Fitting an antibody to FliW

A phenylalanine sits in a loop near the C-terminus of the flagellar assembly factor FliW, its ring part of a surface that mixes greasy side chains with charged ones. That surface is the target for a designed antibody Fv, made of heavy (HC) and light (LC) variable domains. Every structure and binding effect here is a computed estimate, and nothing has been measured.

The target sequence: MELQTSRFGTITVEEDMIYSFSNGIPGFEGENSFILISPEEDKPLSYLQSVNNGDLAFIITDPFVFYPEYDFELPESAIADLEIESVDQVIIQSIISINGDMEAATMNLIAPIVINTNNRVGKQVVLGNVSYTTKHPLFALADK

The starting design: VH: QITLKESGPTLVKPTQTLTLTCTFSGFSDKYDDLGDSWIRQPPGKALEWLASIFILDFKSYNPSLKSRLTVTKDTSKNQVVLTMTNMDPVDTATYYCARMPRLNFLYWGQGTLVTVSS VL: DIQMTQSPSSLSTSVGDRVTITCRASQDISKRLAWYQQKPGKAPKLLIYDATSLQSGVASRFSGSGSGTDFTFTISSLQPEDVATYFCQQKYESPRTFGQGTKLEIK

In silico complex, binder last:
């Protein structure tokens, strides 16, 4: 199918590219289908683009690269919802917020995007019992 | 190790447009390749940041020069290009490109002196 | 724009001496400050980042301290190869701004 996007123009979407978010993303619960777009191959930032709303995309990255000590346990409900059978199936991504300044970009570490690549099902999981927030600096200071 | 090299004209007349190219070669960790900057240094003066270009084509410009500056990336040639319009003798400086892992200017080109004179 | 005021503007001292250079920011910049060494005709070399962290491959005689508005760069025992201009740079906000520099010479 063809998708009209505000950021990437017209793109061709194959069914094997689509990730199902049955509960959407908090604040966007009606958005149930997304694709991953990496505008620059082998670069750490990419987009989670809504299939049904061409104006909606989230900027995402691997949080473990920027915060090596980032750690959490997935809730049993998320493991069940995503049908996770092994760690090899799982991709963790954090949504990045940019308010007009890339140097001041922040990462949402309290609510990671969790994807099972085997069945292409995804969920934004709000973590409990952690000190993480929605606004961790992407470019953190050295801790020395 | 990554190597950066600035290229372009060394003499420019007032009102002309300067185009400088930074060429990257060698190996770089993909997480170190998030952004690049142009910085200049007039003879005997402080360094002045001009522009940065980041992954996903996010750009920032020094507000005092923004109307005169354009930074672009040519991924097919592994290059970052700076264009500066309406050059003036006060723009005479050594121009550097730099790569900035974690927002630190860690990797620098050798610099190129641009003289603006009639 | 954040102004970076560096002191002294020049310094002449002897091999083996302790060297101290200061940098003051016009507002609180937390620890978002770097120190560079620049030799004539060369690009700057990063020595210290995030106010206190020594860059890999830099000699341990170099150090940095401070937070907020007042920062100090120190060479514990001056060596002949340390003759250069030293300057600070804030990475707290755009535009990135630099100190004017301190020219260091040996008597």
């Amino acid at each position: 199918m063809e998708l009209q996007t505000s950021r990437f123009g017209t793109i061709t979407v194959e069914e094997d590219m689509i990730y199902s978010f049955s509960n959407g993303i908090p604040g966007f619960e009606g958005e149930n289908s997304f694709i991953l777009i990496s505008p620059e191959e082998d670069k750490p930032l990419s987009y989670l683009q809504s299939v049904n709303n061409g104006d909606l995309a989230f900027i995402i990255t691997d949080p473990f690269v920027f915060y090596p000590e980032y750690d959490f346990e997935l809730p049993e409900s998320a493991i069940a919802d995503l049908e996770i059978e092994s760690v090899d199936q799982v991709i963790i991504q954090s949504i990045i917020s940019i308010n007009g300044d890339m140097e001041a970009a922040t990462m949402n570490l309290i609510a990671p995007i969790v994807i099972n690549t085997n069945n292409r099902v995804g969920k934004q999981v709000v973590l409990g019992n952690v000190s993480y927030t929605t606004k961790h600096p992407l470019f953190a200071l050295a801790d020395k | 190790q990554i190597t950066l090299k600035e290229s372009g004209p060394t003499l420019v007349k007032p009102t002309q447009t300067l185009t400088l190219t930074c060429t990257f070669s060698g190996f770089s960790d993909k997480y170190d390749d998030l952004g690049d900057s142009w910085i200049r240094q007039p003879p005997g003066k402080a360094l002045e940041w001009l522009a940065s270009i980041f992954i996903l084509d996010f750009k920032s410009y020094n507000p005092s020069l923004k109307s005169r500056l354009t930074v672009t990336k040519d991924t097919s040639k592994n290059q970052v290009v700076l264009t500066m319009t309406n050059m003036d003798p006060v723009d005479t400086a050594t121009y550097y490109c730099a790569r900035m892992p974690r927002l630190n200017f860690l990797y620098w080109g050798q610099g190129t002196l641009v003289t603006v004179s009639s | 724009d954040i102004q970076m005021t560096q002191s002294p503007s020049s310094l002449s001292t002897s091999v083996g001496d302790r060297v101290t250079i200061t940098c003051r920011a016009s507002q609180d910049i937390s620890k978002r400050l770097a120190w560079y060494q620049q030799k004539p005709g060369k690009a700057p070399k990063l020595l210290i980042y995030d106010a206190t962290s020594l860059q890999s491959g830099v000699a341990s005689r170099f150090s940095g301290s401070g937070s907020g508005t007042d920062f100090t760069f120190t060479i514990s025992s001056l060596q002949p190869e340390d003759v250069a201009t030293y300057f600070c740079q804030q990475k707290y906000e755009s535009p990135r701004t630099f100190g004017q520099g301190t020219k260091l010479e040996i008597k």

Numbering runs sequentially along each chain. Antibody residues carry an HC or LC label, and unlabelled residues belong to FliW. Each mutant is made from the working design, the best so far, and compared with it.

In the HC I55P mutant, the antibody's predicted hold on FliW is weaker. The CDR-H2 isoleucine rests against K43, P44 and L45, while proline reaches only L45. Proline also constrains the backbone, which may shift the whole fit: far away, LC D50 loses its hydrogen bond to the A142 backbone.

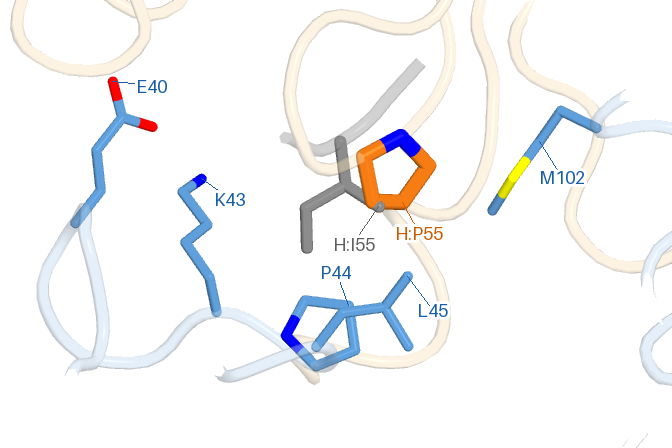
HC I55P, with the old side chain in gray, the new one in orange, and FliW residues including K43, P44 and L45 in blue. In every panel, a dashed line is a polar contact in that particular model; the description keeps to bonds found in a majority of the models.

The modelled interaction between FliW and the HC L103G mutant suffers. This CDR-H3 leucine lies against E103 and F139, the C-terminal loop's phenylalanine. Glycine only grazes F139, probably leaving nonpolar surface uncovered.

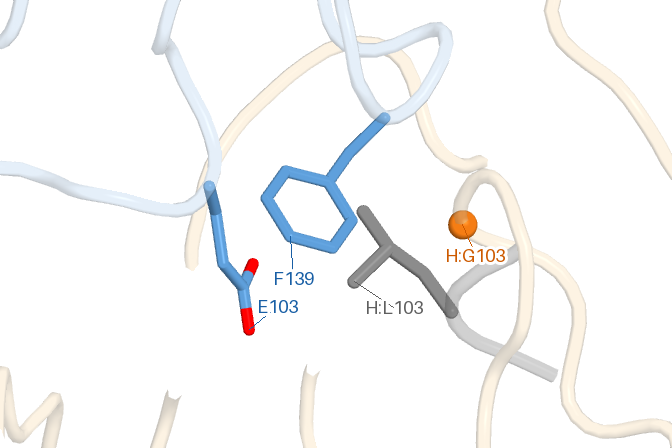
HC L103G with FliW E103 and F139.

Introduced into the working design, LC D50V produces no net change in predicted binding. Valine in CDR-L2 still touches A142 but gives up the aspartate's contact with L141 and its hydrogen bond to the A142 backbone. That bond seems dispensable, though with nothing gained, the aspartate stays.

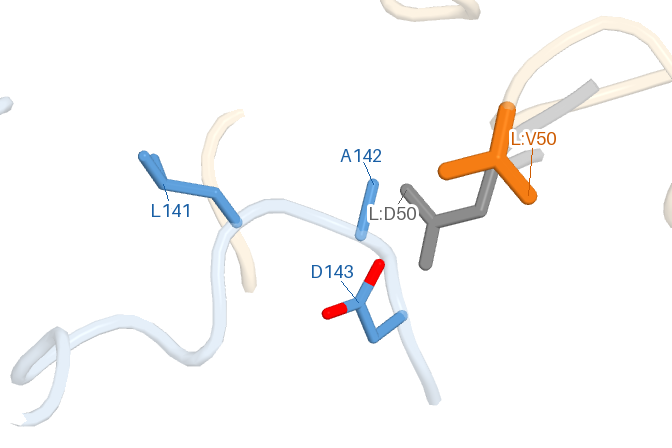
LC D50V with FliW L141, A142 and D143.

For HC F58I with LC K31N/R32I, the model expects binding to fall. The CDR-H2 phenylalanine spans a hydrophobic patch of I59, I98 and M102, of which isoleucine keeps only M102. Both CDR-L1 positions also let go of L141, so either chain could be responsible.

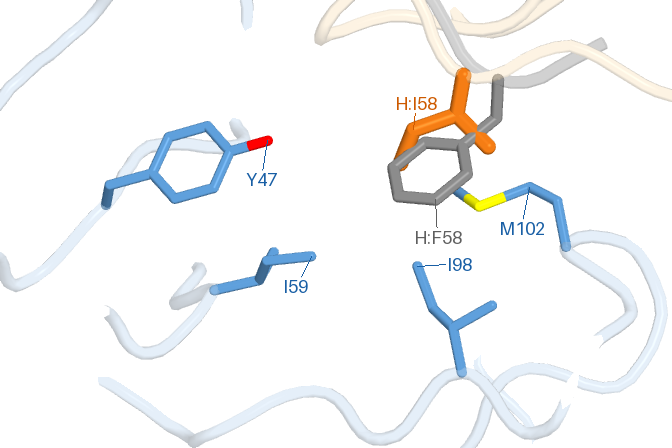
HC F58I with FliW Y47, I59, I98 and M102.

With HC L56W, predicted binding deteriorates. Tryptophan keeps the CDR-H2 leucine's contacts with P39, L45 and Y47 and adds S46 and I59. The contacts do not explain the loss, though the large ring may be awkward to accommodate.

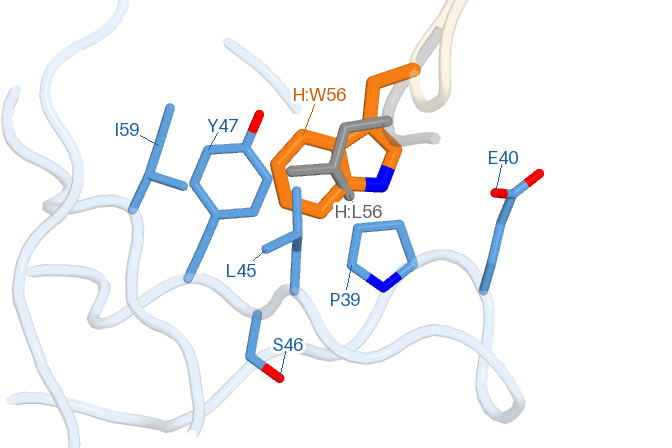
HC L56W with FliW P39, L45, S46, Y47 and I59.

In the LC R96Y mutant, the computed association with FliW is weaker than in the working design. The CDR-L3 arginine forms a salt bridge with E103. Tyrosine touches that glutamate and hydrogen bonds to it, but a neutral hydroxyl is apparently a poor substitute for a positive charge.

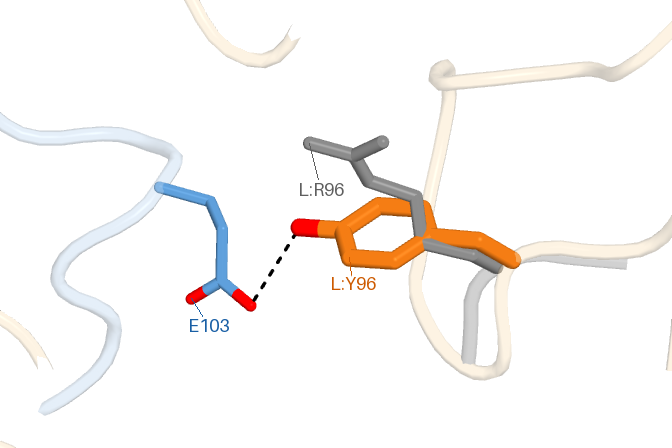
LC R96Y with FliW E103.

In the mutant combining HC F54V/I55F with LC R96Q, the predicted grip is far weaker. Beforehand, HC F54 in CDR-H2 meets M102 and E103, HC I55 covers K43 through L45, and LC R96 pairs with E103. The mutant cannot be placed reliably on FliW, so its contacts are unknown and no single mutation can be blamed.

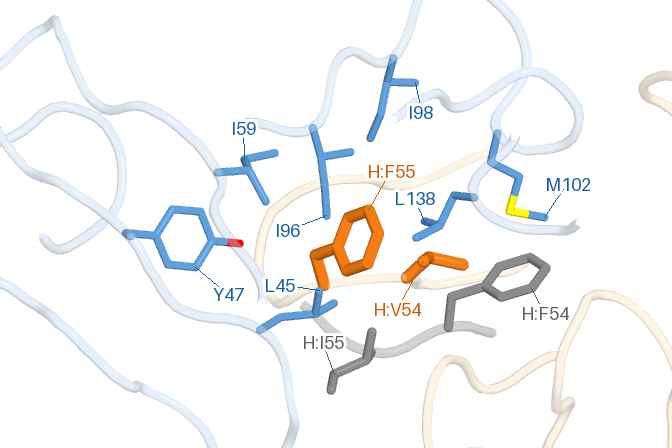
HC F54V/I55F with FliW residues including L45, Y47, I98 and M102.

The predicted interaction with the LC R96K mutant is essentially unaffected. Lysine preserves the salt bridge to E103. Set beside the tyrosine result, this suggests that the charge matters more than the group carrying it. The working design keeps arginine.

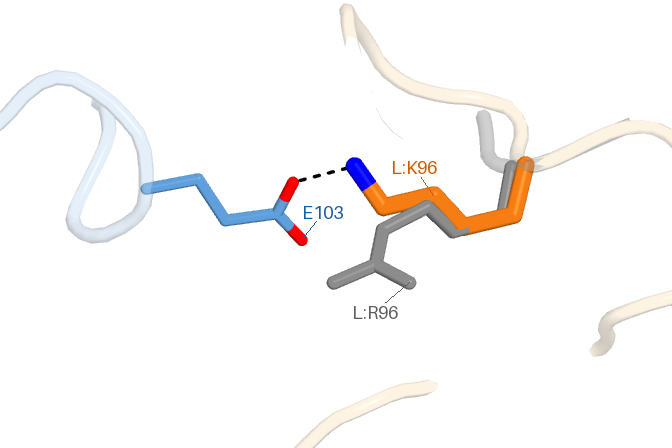
LC R96K with FliW E103.

Introduced together, HC D33F/I55P and LC K91E produce a large loss in predicted binding. They remove the CDR-H1 aspartate that pairs with K43, repeat the unfavorable proline, and reverse a CDR-L3 charge that has no consistent target contact. The resulting complex is too uncertain to show what goes amiss.

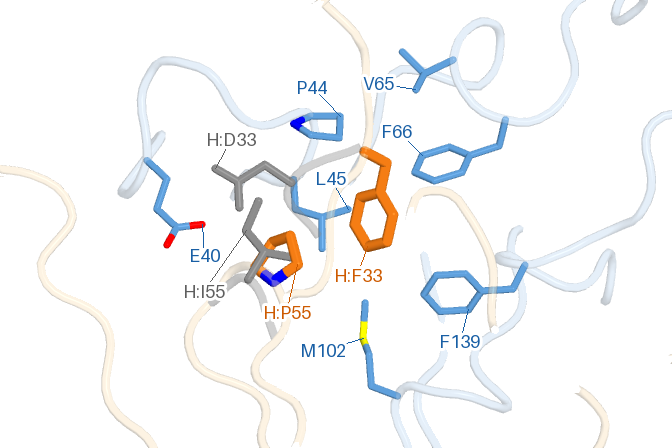
HC D33F/I55P with FliW residues including P44, L45, F66 and F139.

For HC I55V, the model expects binding to rise. Valine drops the P44 contact but keeps K43 and L45, and framework residue HC K73 gains a salt bridge to E40. Trimming the side chain without proline's backbone constraint may let the heavy chain settle better. This becomes the working design.

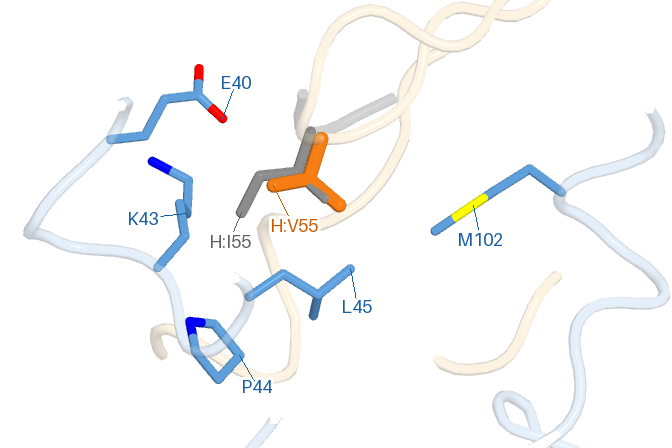
HC I55V with FliW E40, K43, P44 and L45.

With HC S28V/K30S/L106A, predicted binding improves over the working design. In CDR-H1, HC K30 leaned on D42, whereas its serine replacement makes a backbone hydrogen bond with K43. HC D33 trades its salt bridge with K43 for a backbone hydrogen bond, and HC Y31 picks up D42 and K43, so the loop seems to reseat. HC positions 28 in CDR-H1 and 106 in CDR-H3 make no lasting target contact before or after, but could act indirectly. All three mutations are kept.

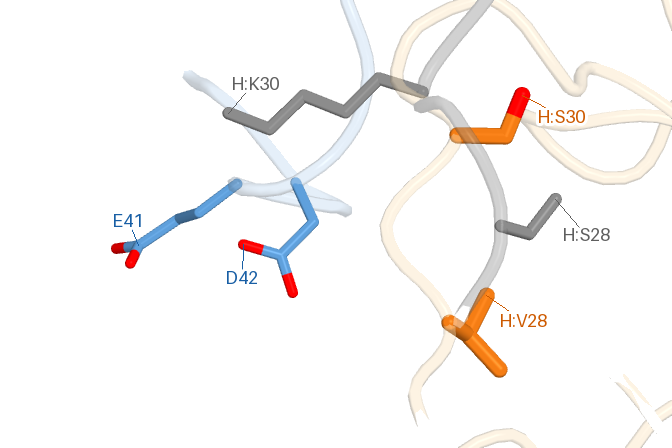
HC S28V/K30S with FliW E41 and D42.

In the HC L34G mutant, the modelled association is far weaker than in the working design. This CDR-H1 leucine nestles among P44, L45, F66 and F139, bridging distant parts of the FliW sequence. Glycine merely brushes F139, and the backbone hydrogen bonds from HC S30 and HC D33 to K43 disappear. The leucine probably anchors its whole loop.

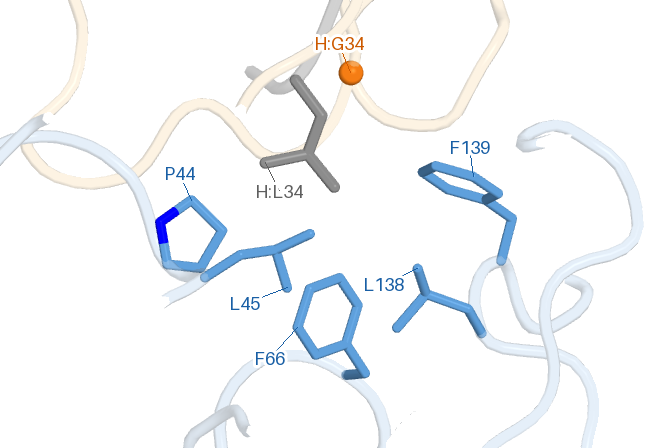
HC L34G with FliW P44, L45, F66 and F139.

In the HC F54W mutant, the antibody's predicted hold is stronger. Tryptophan retains M102 and E103 and extends to F139, plausibly burying more hydrophobic surface. LC S94 also gains hydrogen bonds with D101 and E103, although LC E93 comes close to the like-charged D101. The tryptophan joins the working design.

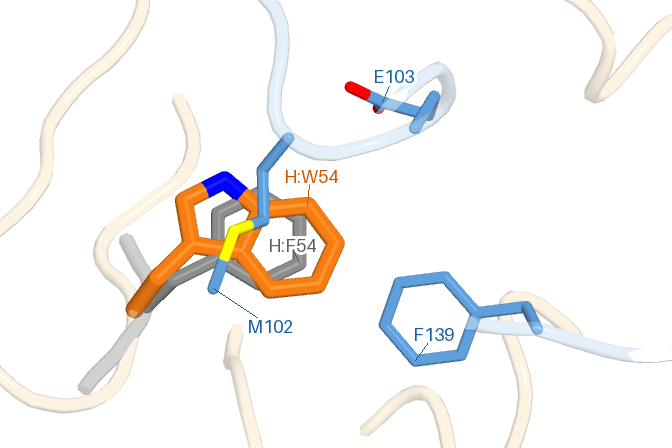
HC F54W with FliW M102, E103 and F139.

The computed interaction between FliW and the HC D32K/P101K/R102N mutant benefits. In CDR-H3, HC R102 had hydrogen bonded to the V65 backbone. The new HC K32 in CDR-H1 takes over that role and rests against V65, which the aspartate only skimmed. HC N102 instead meets F139 and bonds to the A140 backbone, while HC position 101 remains without a stable contact. This division of labor may explain the gain, but the mutations are not separated, and all three carry forward.

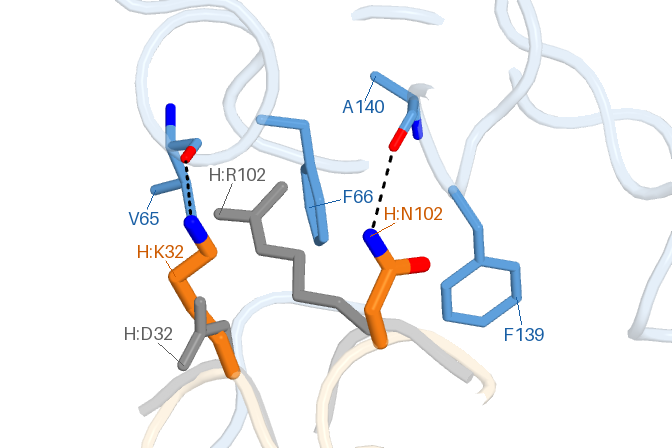
HC D32K/R102N with FliW V65, F66, F139 and A140.

Introduced into the working design, HC Y31S/L103H with LC R96Y produces a large loss in predicted binding. The CDR-H1 tyrosine lay across D42, K43, P44 and V65, a surface that serine hardly reaches. Histidine keeps F139 but loses E103, and LC Y96 again replaces a salt bridge with a hydrogen bond. Backbone hydrogen bonds to K43 and A140 also vanish, so the damage may have several sources.

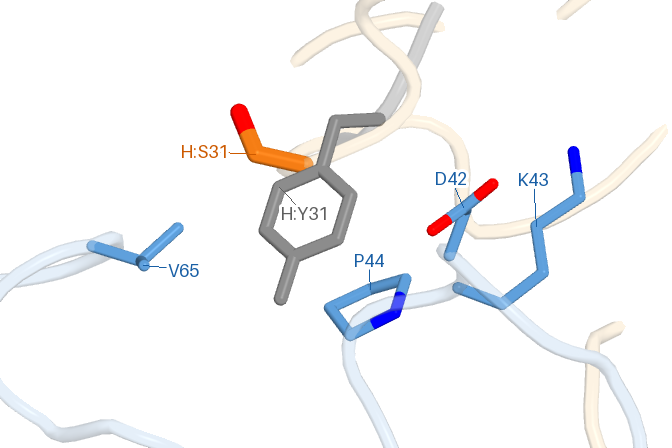
HC Y31S with FliW D42, K43, P44 and V65.

For HC D33F/N102R with LC K91Q, the model expects binding to hold about steady. HC F33 keeps the backbone hydrogen bond with K43, HC R102 keeps the asparagine's contacts with F139 and A140, and LC position 91 still only grazes E103. Bonds made through the backbone may help explain this tolerance. These mutations are not adopted.

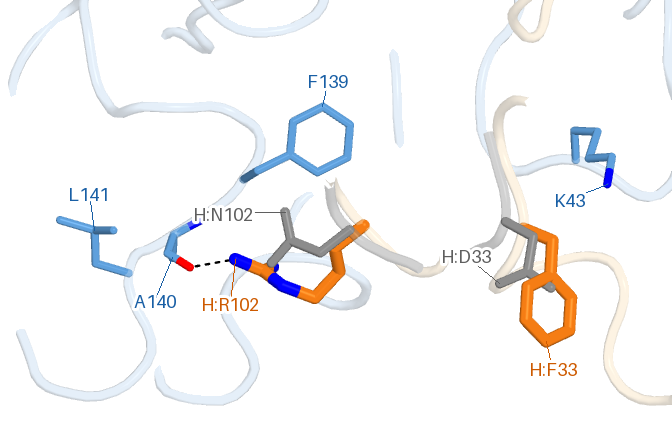
HC D33F/N102R with FliW K43, F139, A140 and L141.

The best design overall carries HC S28V/K30S/D32K/F54W/I55V/P101K/R102N/L106A and an unchanged light chain. It is predicted to bind far better than the starting design, and its interface is modelled with confidence.

The final design: VH: QITLKESGPTLVKPTQTLTLTCTFSGFVDSYKDLGDSWIRQPPGKALEWLASIWVLDFKSYNPSLKSRLTVTKDTSKNQVVLTMTNMDPVDTATYYCARMKNLNFAYWGQGTLVTVSS VL: DIQMTQSPSSLSTSVGDRVTITCRASQDISKRLAWYQQKPGKAPKLLIYDATSLQSGVASRFSGSGSGTDFTFTISSLQPEDVATYFCQQKYESPRTFGQGTKLEIK

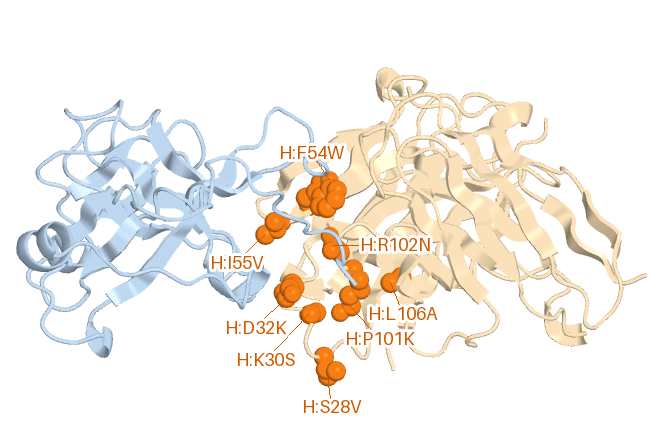
The final complex, with FliW in pale blue, the antibody in pale orange, and side chains that differ from the start as orange spheres.

The predictions favor a binder that covers FliW's hydrophobic surface around F139. Leucine at HC 34 fills the space among P44, L45, F66 and F139, while leucine at HC 103 and tryptophan at HC 54 each reach F139 and E103. Beside L45, modest aliphatic side chains do best: valine at HC 55 and leucine at HC 56. Aromatic rings at HC 31 and HC 58 also look worth keeping, though that evidence comes from combined mutations.

Around this core, the predictions favor arginine or lysine at LC 96, opposite E103. The improved designs also make backbone hydrogen bonds with K43, V65 and A140, using serine at HC 30, lysine at HC 32 and asparagine at HC 102. There appears to be latitude at LC 50 and, in the final setting, at HC 33 and HC 102. The changes to avoid are glycine at HC 34 or HC 103, proline at HC 55, tryptophan at HC 56, and loss of the positive charge at LC 96.